# Nanobody variants against MazG

The target was the NTP pyrophosphohydrolase MazG putative catalytic core domain-containing protein from Lachnospiraceae.

Target sequence: MDKKSQEFKNLIYDLANGSLDLEHFPVAESKYVENEYEEGKLCNRLYSEMRDAYDRICARLGKPDQEDRDVEIIIDSLLDIGKHFSMKMYDYGYFFASQN

Starting nanobody: EVQLLESGGGEVQPGGSLRLSCAASGFTLPARRMSWYRQAPGKQREWVSEIRLFDRTKYAESVKGRFTISRDNAKNTLYLQMSSLRAEDTAVYYCAKVKVTESEGEVDHWGQGTLVTVKP

The predicted pose of the binder on its target:
Amino acid sequence: MDKKSQEFKNLIYDLANGSLDLEHFPVAESKYVENEYEEGKLCNRLYSEMRDAYDRICARLGKPDQEDRDVEIIIDSLLDIGKHFSMKMYDYGYFFASQN
Amino acid sequence: EVQLLESGGGEVQPGGSLRLSCAASGFTLPARRMSWYRQAPGKQREWVSEIRLFDRTKYAESVKGRFTISRDNAKNTLYLQMSSLRAEDTAVYYCAKVKVTESEGEVDHWGQGTLVTVKP
Repeated sequence: MDKKSQEFKNLIYDLANGSLDLEHFPVAESKYVENEYEEGKLCNRLYSEMRDAYDRICARLGKPDQEDRDVEIIIDSLLDIGKHFSMKMYDYGYFFASQN
Repeated sequence: EVQLLESGGGEVQPGGSLRLSCAASGFTLPARRMSWYRQAPGKQREWVSEIRLFDRTKYAESVKGRFTISRDNAKNTLYLQMSSLRAEDTAVYYCAKVKVTESEGEVDHWGQGTLVTVKP
């Protein structure tokens, strides 16, 4: 697969993000790209801390087991920003690694 | 790119059960709002169920107690477990990613749909 293609970048993103069912869709790249949300990794801990903080905010607002639209927008937007940055960083990494 | 791929549709007798799946890619599923919609022949597409941030769930009254939405974060897959199926549940079922906005949530990506037929 062309390593500059959007298809390849999407594959690497999905592997690192833990968003690919490797049991049913095995790919060779999985031996080089770790799932960053695995137990014991930073992203797993940060996700858990984010959930706990969200639960505390909802409780303080008198809304246990409910949601808050503004916090949801913040989280949703930050996830989209992160994906955008990941794709740009891949391109910059590829470009500079290709310069000898 | 966001991709949503439904499966699990088919024919079933009244009172039967089916489990629909939606394989998602291109985004982190657990932190996102995801919905199931359905469209019966000749009718408008209607909302069925939604799973929200940190697995908070909502259901249309017509399916409450019969349908269960869930997700498997390790597989990035959304599910709709349907039980006690009735003829009025016959429809094409769509998986949808919902973008939360300042006014309300809006669907920003649709799947291709999977047909569920409940025989009379």

All structures and effects on binding were computed from predicted complexes rather than measured.

## CDR1 and CDR2 against the target's helices

The first design changed binder alanine 31 to serine in CDR1 (numbering is sequential along each chain). Ala31 only grazed the target's Tyr47, Ile75, Asp76 and Leu79. Predicted binding was essentially unchanged, and the starting design remained the current lead. Ser31 brushed Asp76 and Leu79, its hydroxyl apparently finding no useful partner.

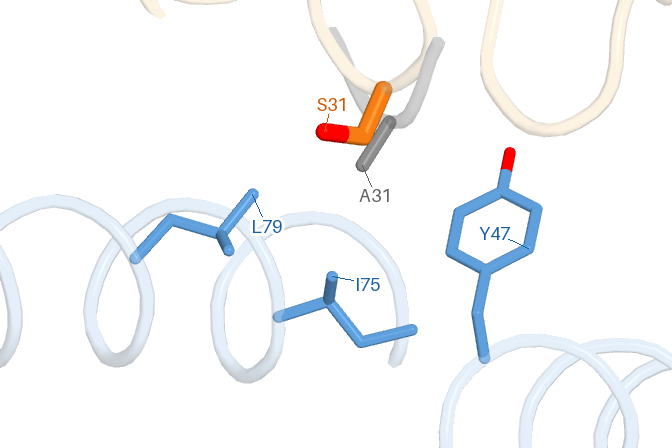
Alanine 31 (gray) to serine (orange), with target Tyr47, Ile75 and Leu79 in blue. Dashes in these pictures mark polar contacts in a single prediction; the discussion ignores those that don't recur across predictions.

Arginine 33 to tyrosine replaced a CDR1 residue that formed a salt bridge with target Glu72. The mutation was predicted to impair binding and was dropped. The complex could not be modelled with confidence, so contacts could not explain the result.

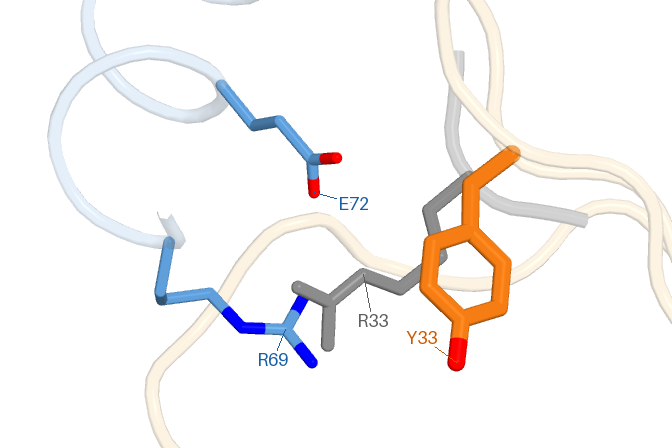
Arginine 33 to tyrosine, beside target Arg69 and Glu72.

In CDR2, arginine 56 to phenylalanine altered a well-connected residue. Arg56 lay against target Tyr54, Gln66 and Glu67, formed a salt bridge with Asp55 and hydrogen-bonded to the Gln66 backbone. The change was computed to be unfavorable and was set aside. No reliable pose emerged, though phenylalanine's inability to make either polar interaction was a plausible cause.

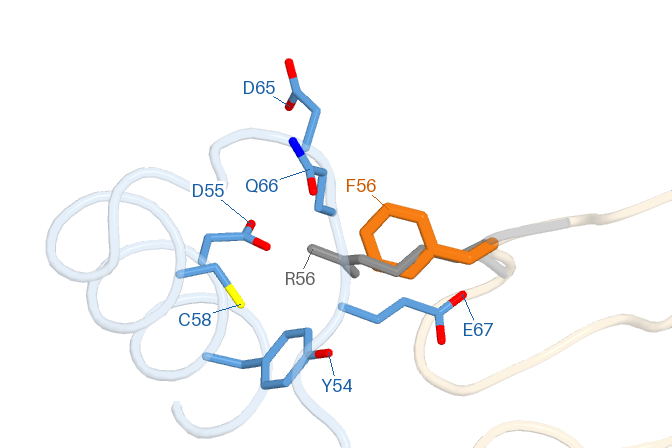
Arginine 56 to phenylalanine, with target Tyr54, Asp55, Gln66 and Glu67.

Proline 30 to isoleucine changed a CDR1 residue that rested on target Tyr47. The modelled interface improved, and this design became the current lead. Ile30 reached both Tyr37 and Tyr47 of the target, although binder Thr28 lost its hydrogen bond to target Asn17. The branched hydrocarbon probably covered more aromatic surface than proline's compact ring could.

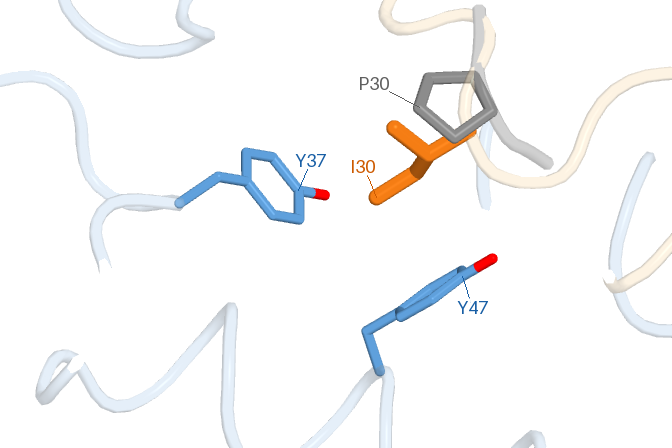
Proline 30 to isoleucine, with target Tyr37 and Tyr47.

## CDR2 and the surface around target Tyr54

With Ile30 in place, the next design changed leucine 53 to glutamate. Leu53 nestled against target Tyr54, Glu72 and Ile75. The mutation was predicted to impair binding severely and was not kept. Glu53 touched only Glu72, bringing two negative charges together. Repulsion and lost hydrophobic packing probably both contributed.

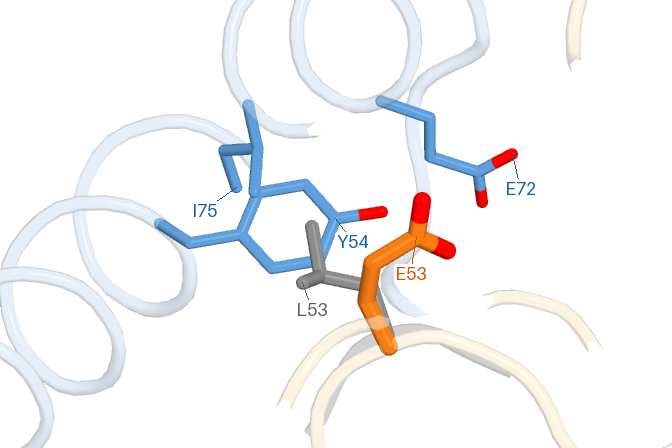
Leucine 53 to glutamate, among target Tyr54, Glu72 and Ile75.

Arginine 56 to phenylalanine was then tried in the Ile30 background, where Arg56 still engaged target Tyr54, Asp55, Gln66 and Glu67. The modelled interface deteriorated sharply, and arginine stayed. Phe56 touched only target Asp65, apparently a poor substitute for arginine's combination of packing, charge pairing and hydrogen bonding.

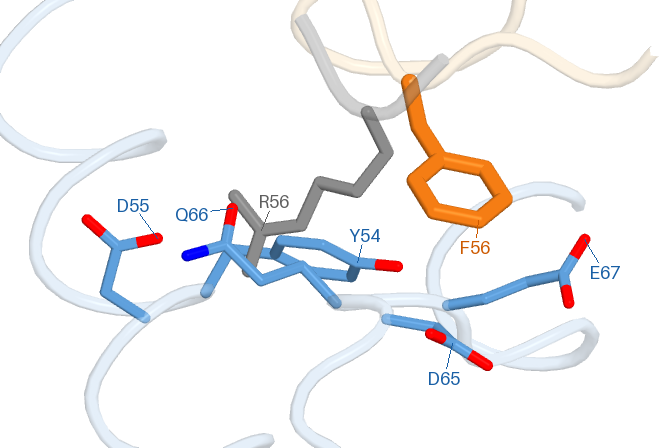
Arginine 56 to phenylalanine, near target Tyr54, Asp55, Asp65, Gln66 and Glu67.

Phenylalanine 54 to aspartate replaced a binder ring seated among target Tyr47, Met50, Arg51 and Tyr54. This was computed to be highly unfavorable and was discarded. Asp54 kept none of that packing and lay near target Asp55, so it probably left the patch uncovered while adding repulsion.

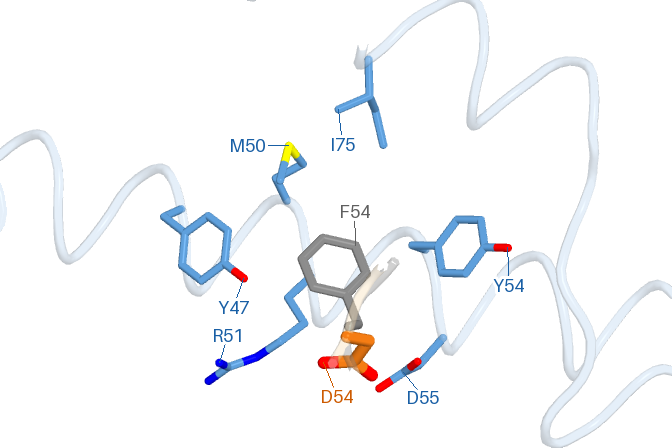
Phenylalanine 54 to aspartate, with target Tyr47, Met50, Arg51, Tyr54 and Asp55.

Phenylalanine 54 to glutamate placed a longer acid among the same four target residues. It was predicted to impair binding, leaving the current lead unchanged. Glu54 touched target Arg51 but also approached Asp55, and binder Ile30, Leu53 and Arg56 each lost some packing. Reaching Arg51 may have made glutamate less costly than aspartate, but neither acid replaced the ring.

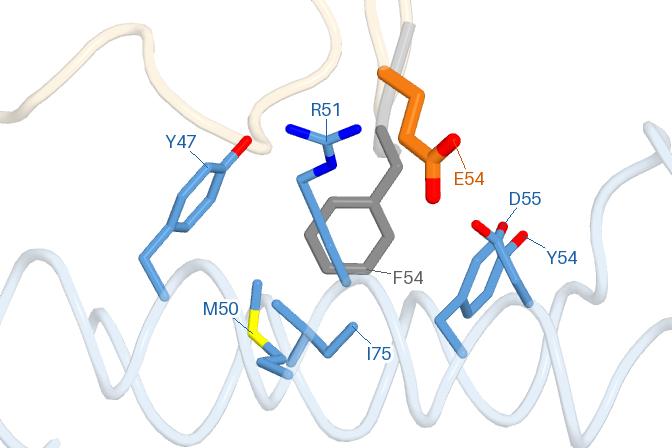
Phenylalanine 54 to glutamate, with target Tyr47, Met50, Arg51, Tyr54 and Asp55.

## CDR1 and CDR2 along the target's acidic residues

Arginine 32 to histidine changed a CDR1 residue that formed salt bridges with target Asp76 and Asp80, hydrogen-bonded to the Asp76 backbone and leaned on Leu79. The computed effect was strongly unfavorable, so Arg32 was retained. The binder's placement was uncertain, but histidine, shorter and mostly neutral, was unlikely to bridge both aspartates.

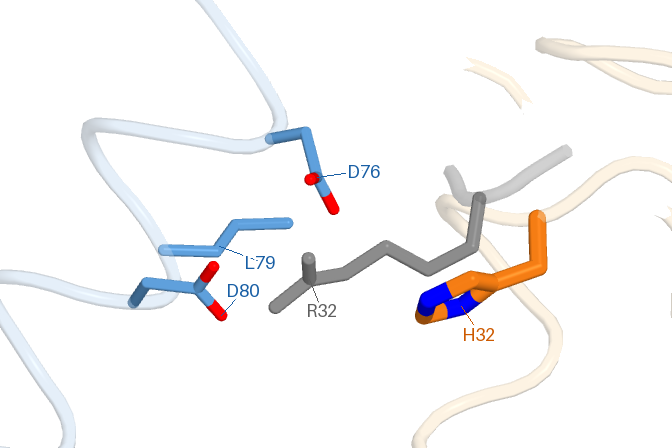
Arginine 32 to histidine, beside target Asp76, Leu79 and Asp80.

Arginine 33 to tryptophan exchanged the salt-bridge partner of target Glu72 for a large aromatic residue. The modelled interface fared about the same, and the current lead stood. Trp33 made no persistent target contact, and binder Ile30 lost target Tyr37. However, binder Arg52 now paired with target Glu72, and binder Val100 met target Asp76. These gains may have offset the losses, suggesting that the Arg33 salt bridge was replaceable.

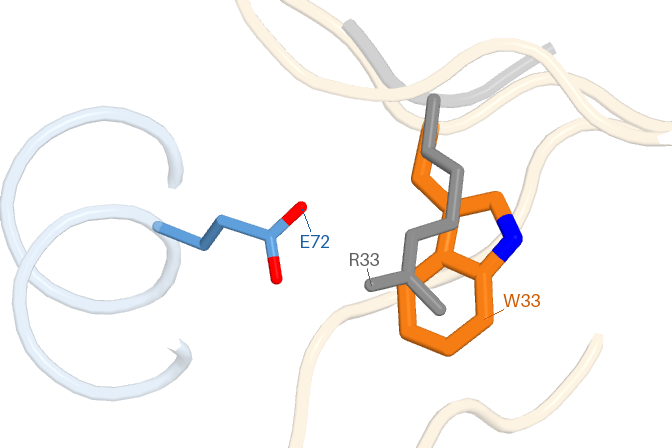
Arginine 33 to tryptophan, beside target Glu72.

Leucine 53 to tyrosine enlarged the binder side chain lying on target Tyr54, Glu72 and Ile75. The modelled interface deteriorated greatly, and leucine was kept. Tyr53 contacted target Glu72 and Ile75 and hydrogen-bonded to Asp76, but missed Tyr54. Salt bridges also disappeared from binder Arg33 to target Glu72 and from binder Lys99 to target Asp76 and Asp80. The new hydrogen bond apparently could not repay these losses.

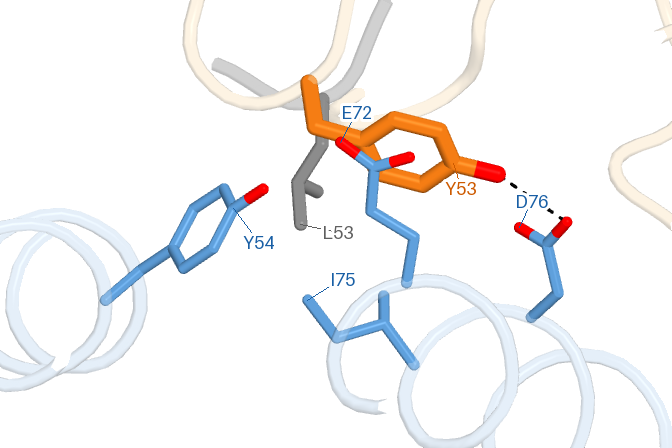
Leucine 53 to tyrosine, among target Tyr54, Glu72, Ile75 and Asp76.

Arginine 56 to glycine removed the side chain spanning target Tyr54, Asp55, Gln66 and Glu67. The mutation was predicted to impair binding and was not carried forward. Gly56 had no stable target contact, and binder Thr28 stopped touching target Asn17. Since glycine adds no bulk, the result suggested that arginine's own interactions mattered.

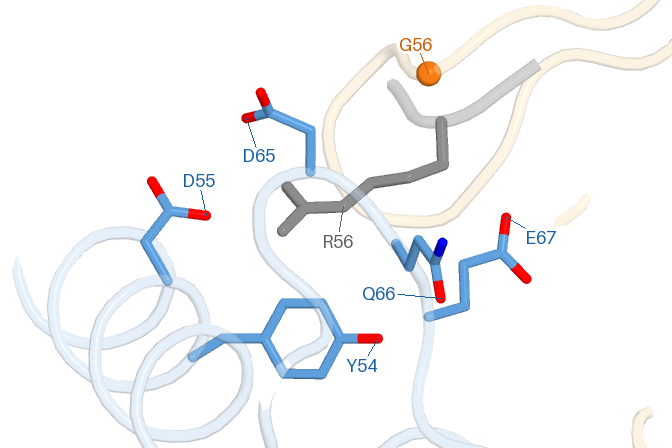
Arginine 56 to glycine, with target Tyr54, Asp55, Gln66 and Glu67.

Arginine 56 to tyrosine offered those same target residues a ring bearing a hydroxyl. It was computed to be unfavorable, and Arg56 again stayed. Tyr56 hydrogen-bonded to target Asp55 and touched Gln66, while binder Arg33 gained a salt bridge to target Glu67 and binder Arg52 a hydrogen bond to the target's Asp65 backbone. A neutral donor probably suited this acidic region less well than a positive charge.

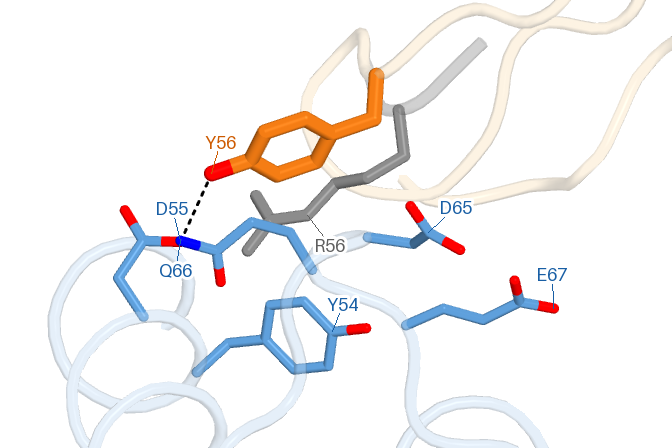
Arginine 56 to tyrosine, with target Tyr54, Asp55, Gln66 and Glu67.

Arginine 32 to tyrosine put a ring where the binder engaged target Asp76, Leu79 and Asp80. This was predicted to impair binding greatly and was dropped. No trustworthy pose was available, but tyrosine, like histidine, presumably lacked the charge needed to pair with both aspartates.

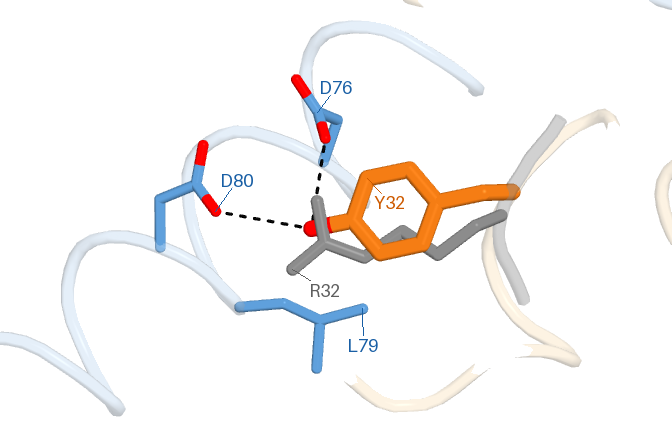
Arginine 32 to tyrosine, beside target Asp76, Leu79 and Asp80.

Leucine 53 to histidine brought a polar ring to the contact with target Tyr54, Glu72 and Ile75. The change was computed to be very unfavorable, so the current lead held. His53 hydrogen-bonded to target Glu72 and Asp76 and still touched Ile75, while binder Lys99 lost its salt bridges. All three replacements for Leu53 gave up target Tyr54, suggesting that leucine's nonpolar fit mattered more than added hydrogen bonds.

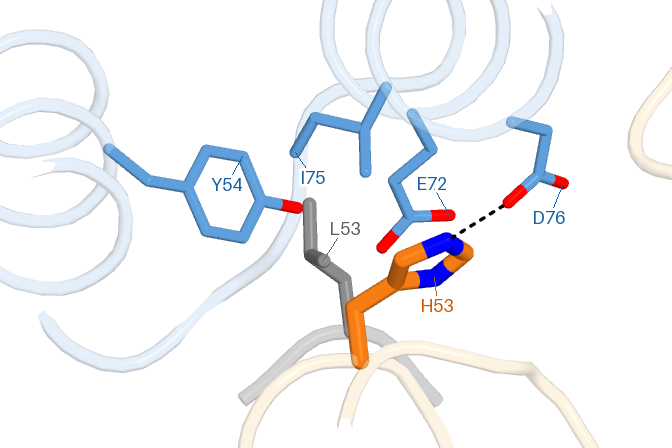
Leucine 53 to histidine, among target Tyr54, Glu72, Ile75 and Asp76.

## CDR3 and CDR1 around target Glu72 and Asp76

In CDR3, lysine 99 to arginine altered the residue that formed salt bridges with target Asp76 and Asp80. The mutation was predicted to improve binding and joined Ile30 in the current lead. Yet Arg99 merely grazed Asp76, and binder Thr28 lost its contact with target Asn17. The contacts did not explain the gain.

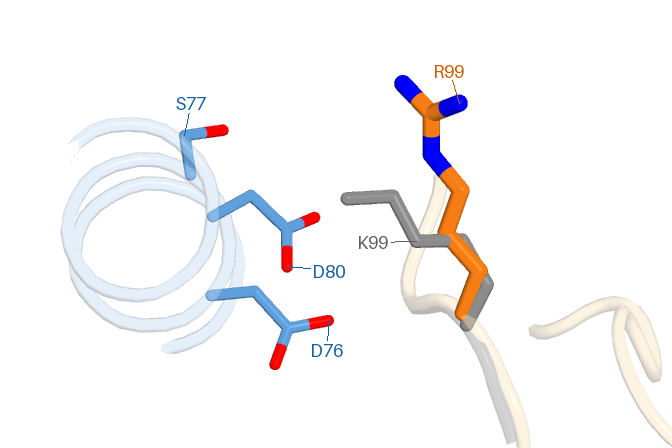
Lysine 99 to arginine, near target Asp76, Ser77 and Asp80.

On that background, arginine 33 to histidine shortened the residue paired with target Glu72. The change was computed to be favorable and entered the current lead. His33 rested against Glu72 without a salt bridge, binder Thr28 regained target Asn17, and binder Val100 reached target Asp76. Meanwhile, target Arg69 lost a hydrogen bond to the backbone of binder Glu102 and lay near the like charge of binder Arg52. The compact ring may have let neighboring residues settle better, although the contact changes were mixed.

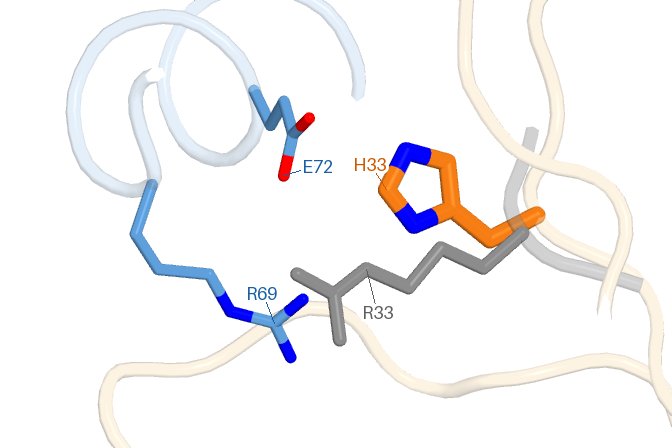
Arginine 33 to histidine, beside target Arg69 and Glu72.

Valine 100 to isoleucine added one carbon to a CDR3 side chain lying against target Glu72, Ile73 and Asp76. The modelled interface deteriorated steeply, and valine was retained. Ile100 touched only Ile73, and binder His33 lost target Glu72, although binder Arg52 and Phe54 gained packing with target Glu67 and Ile75, respectively. The extra bulk probably disturbed a close fit against the helix.

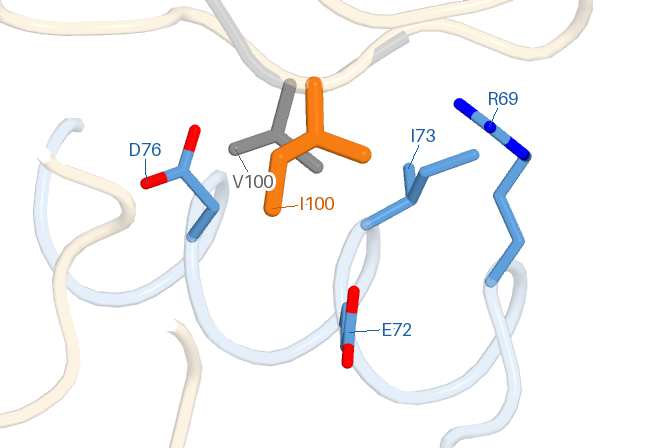
Valine 100 to isoleucine, with target Arg69, Glu72, Ile73 and Asp76.

## The whole interface

The best design combined proline 30 to isoleucine, arginine 33 to histidine and lysine 99 to arginine. Its interface was modelled confidently, and its predicted binding was far better than that of the starting nanobody.

Final sequence: EVQLLESGGGEVQPGGSLRLSCAASGFTLIARHMSWYRQAPGKQREWVSEIRLFDRTKYAESVKGRFTISRDNAKNTLYLQMSSLRAEDTAVYYCAKVRVTESEGEVDHWGQGTLVTVKP

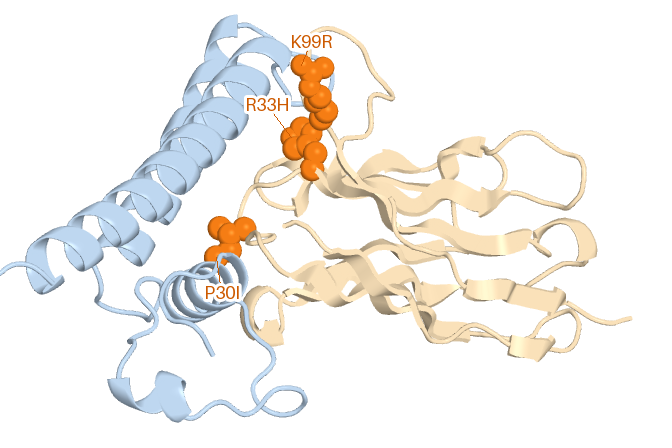
The final complex, with the target pale blue, the binder pale orange and its Ile30, His33 and Arg99 side chains as orange spheres.

The predictions favored hydrophobic packing flanked by positive charges. The packing called for binder Ile30 on target Tyr37 and Tyr47, an aromatic Phe54 on target Tyr47, Met50, Arg51 and Tyr54, an aliphatic Leu53 on target Tyr54 and Ile75, and a small Val100 on target Glu72, Ile73 and Asp76. Arginine was preferred at binder position 32, facing target Asp76 and Asp80, and at position 56, facing target Asp55 and the Gln66 backbone. Histidine at binder position 33 and arginine at 99 were also favored, for less clear reasons, even though each gave up charge pairing.

The predictions argued against acids at binder positions 53 and 54, polar rings at 53, neutral replacements for Arg32 or Arg56, tyrosine at 33 and added bulk at 100.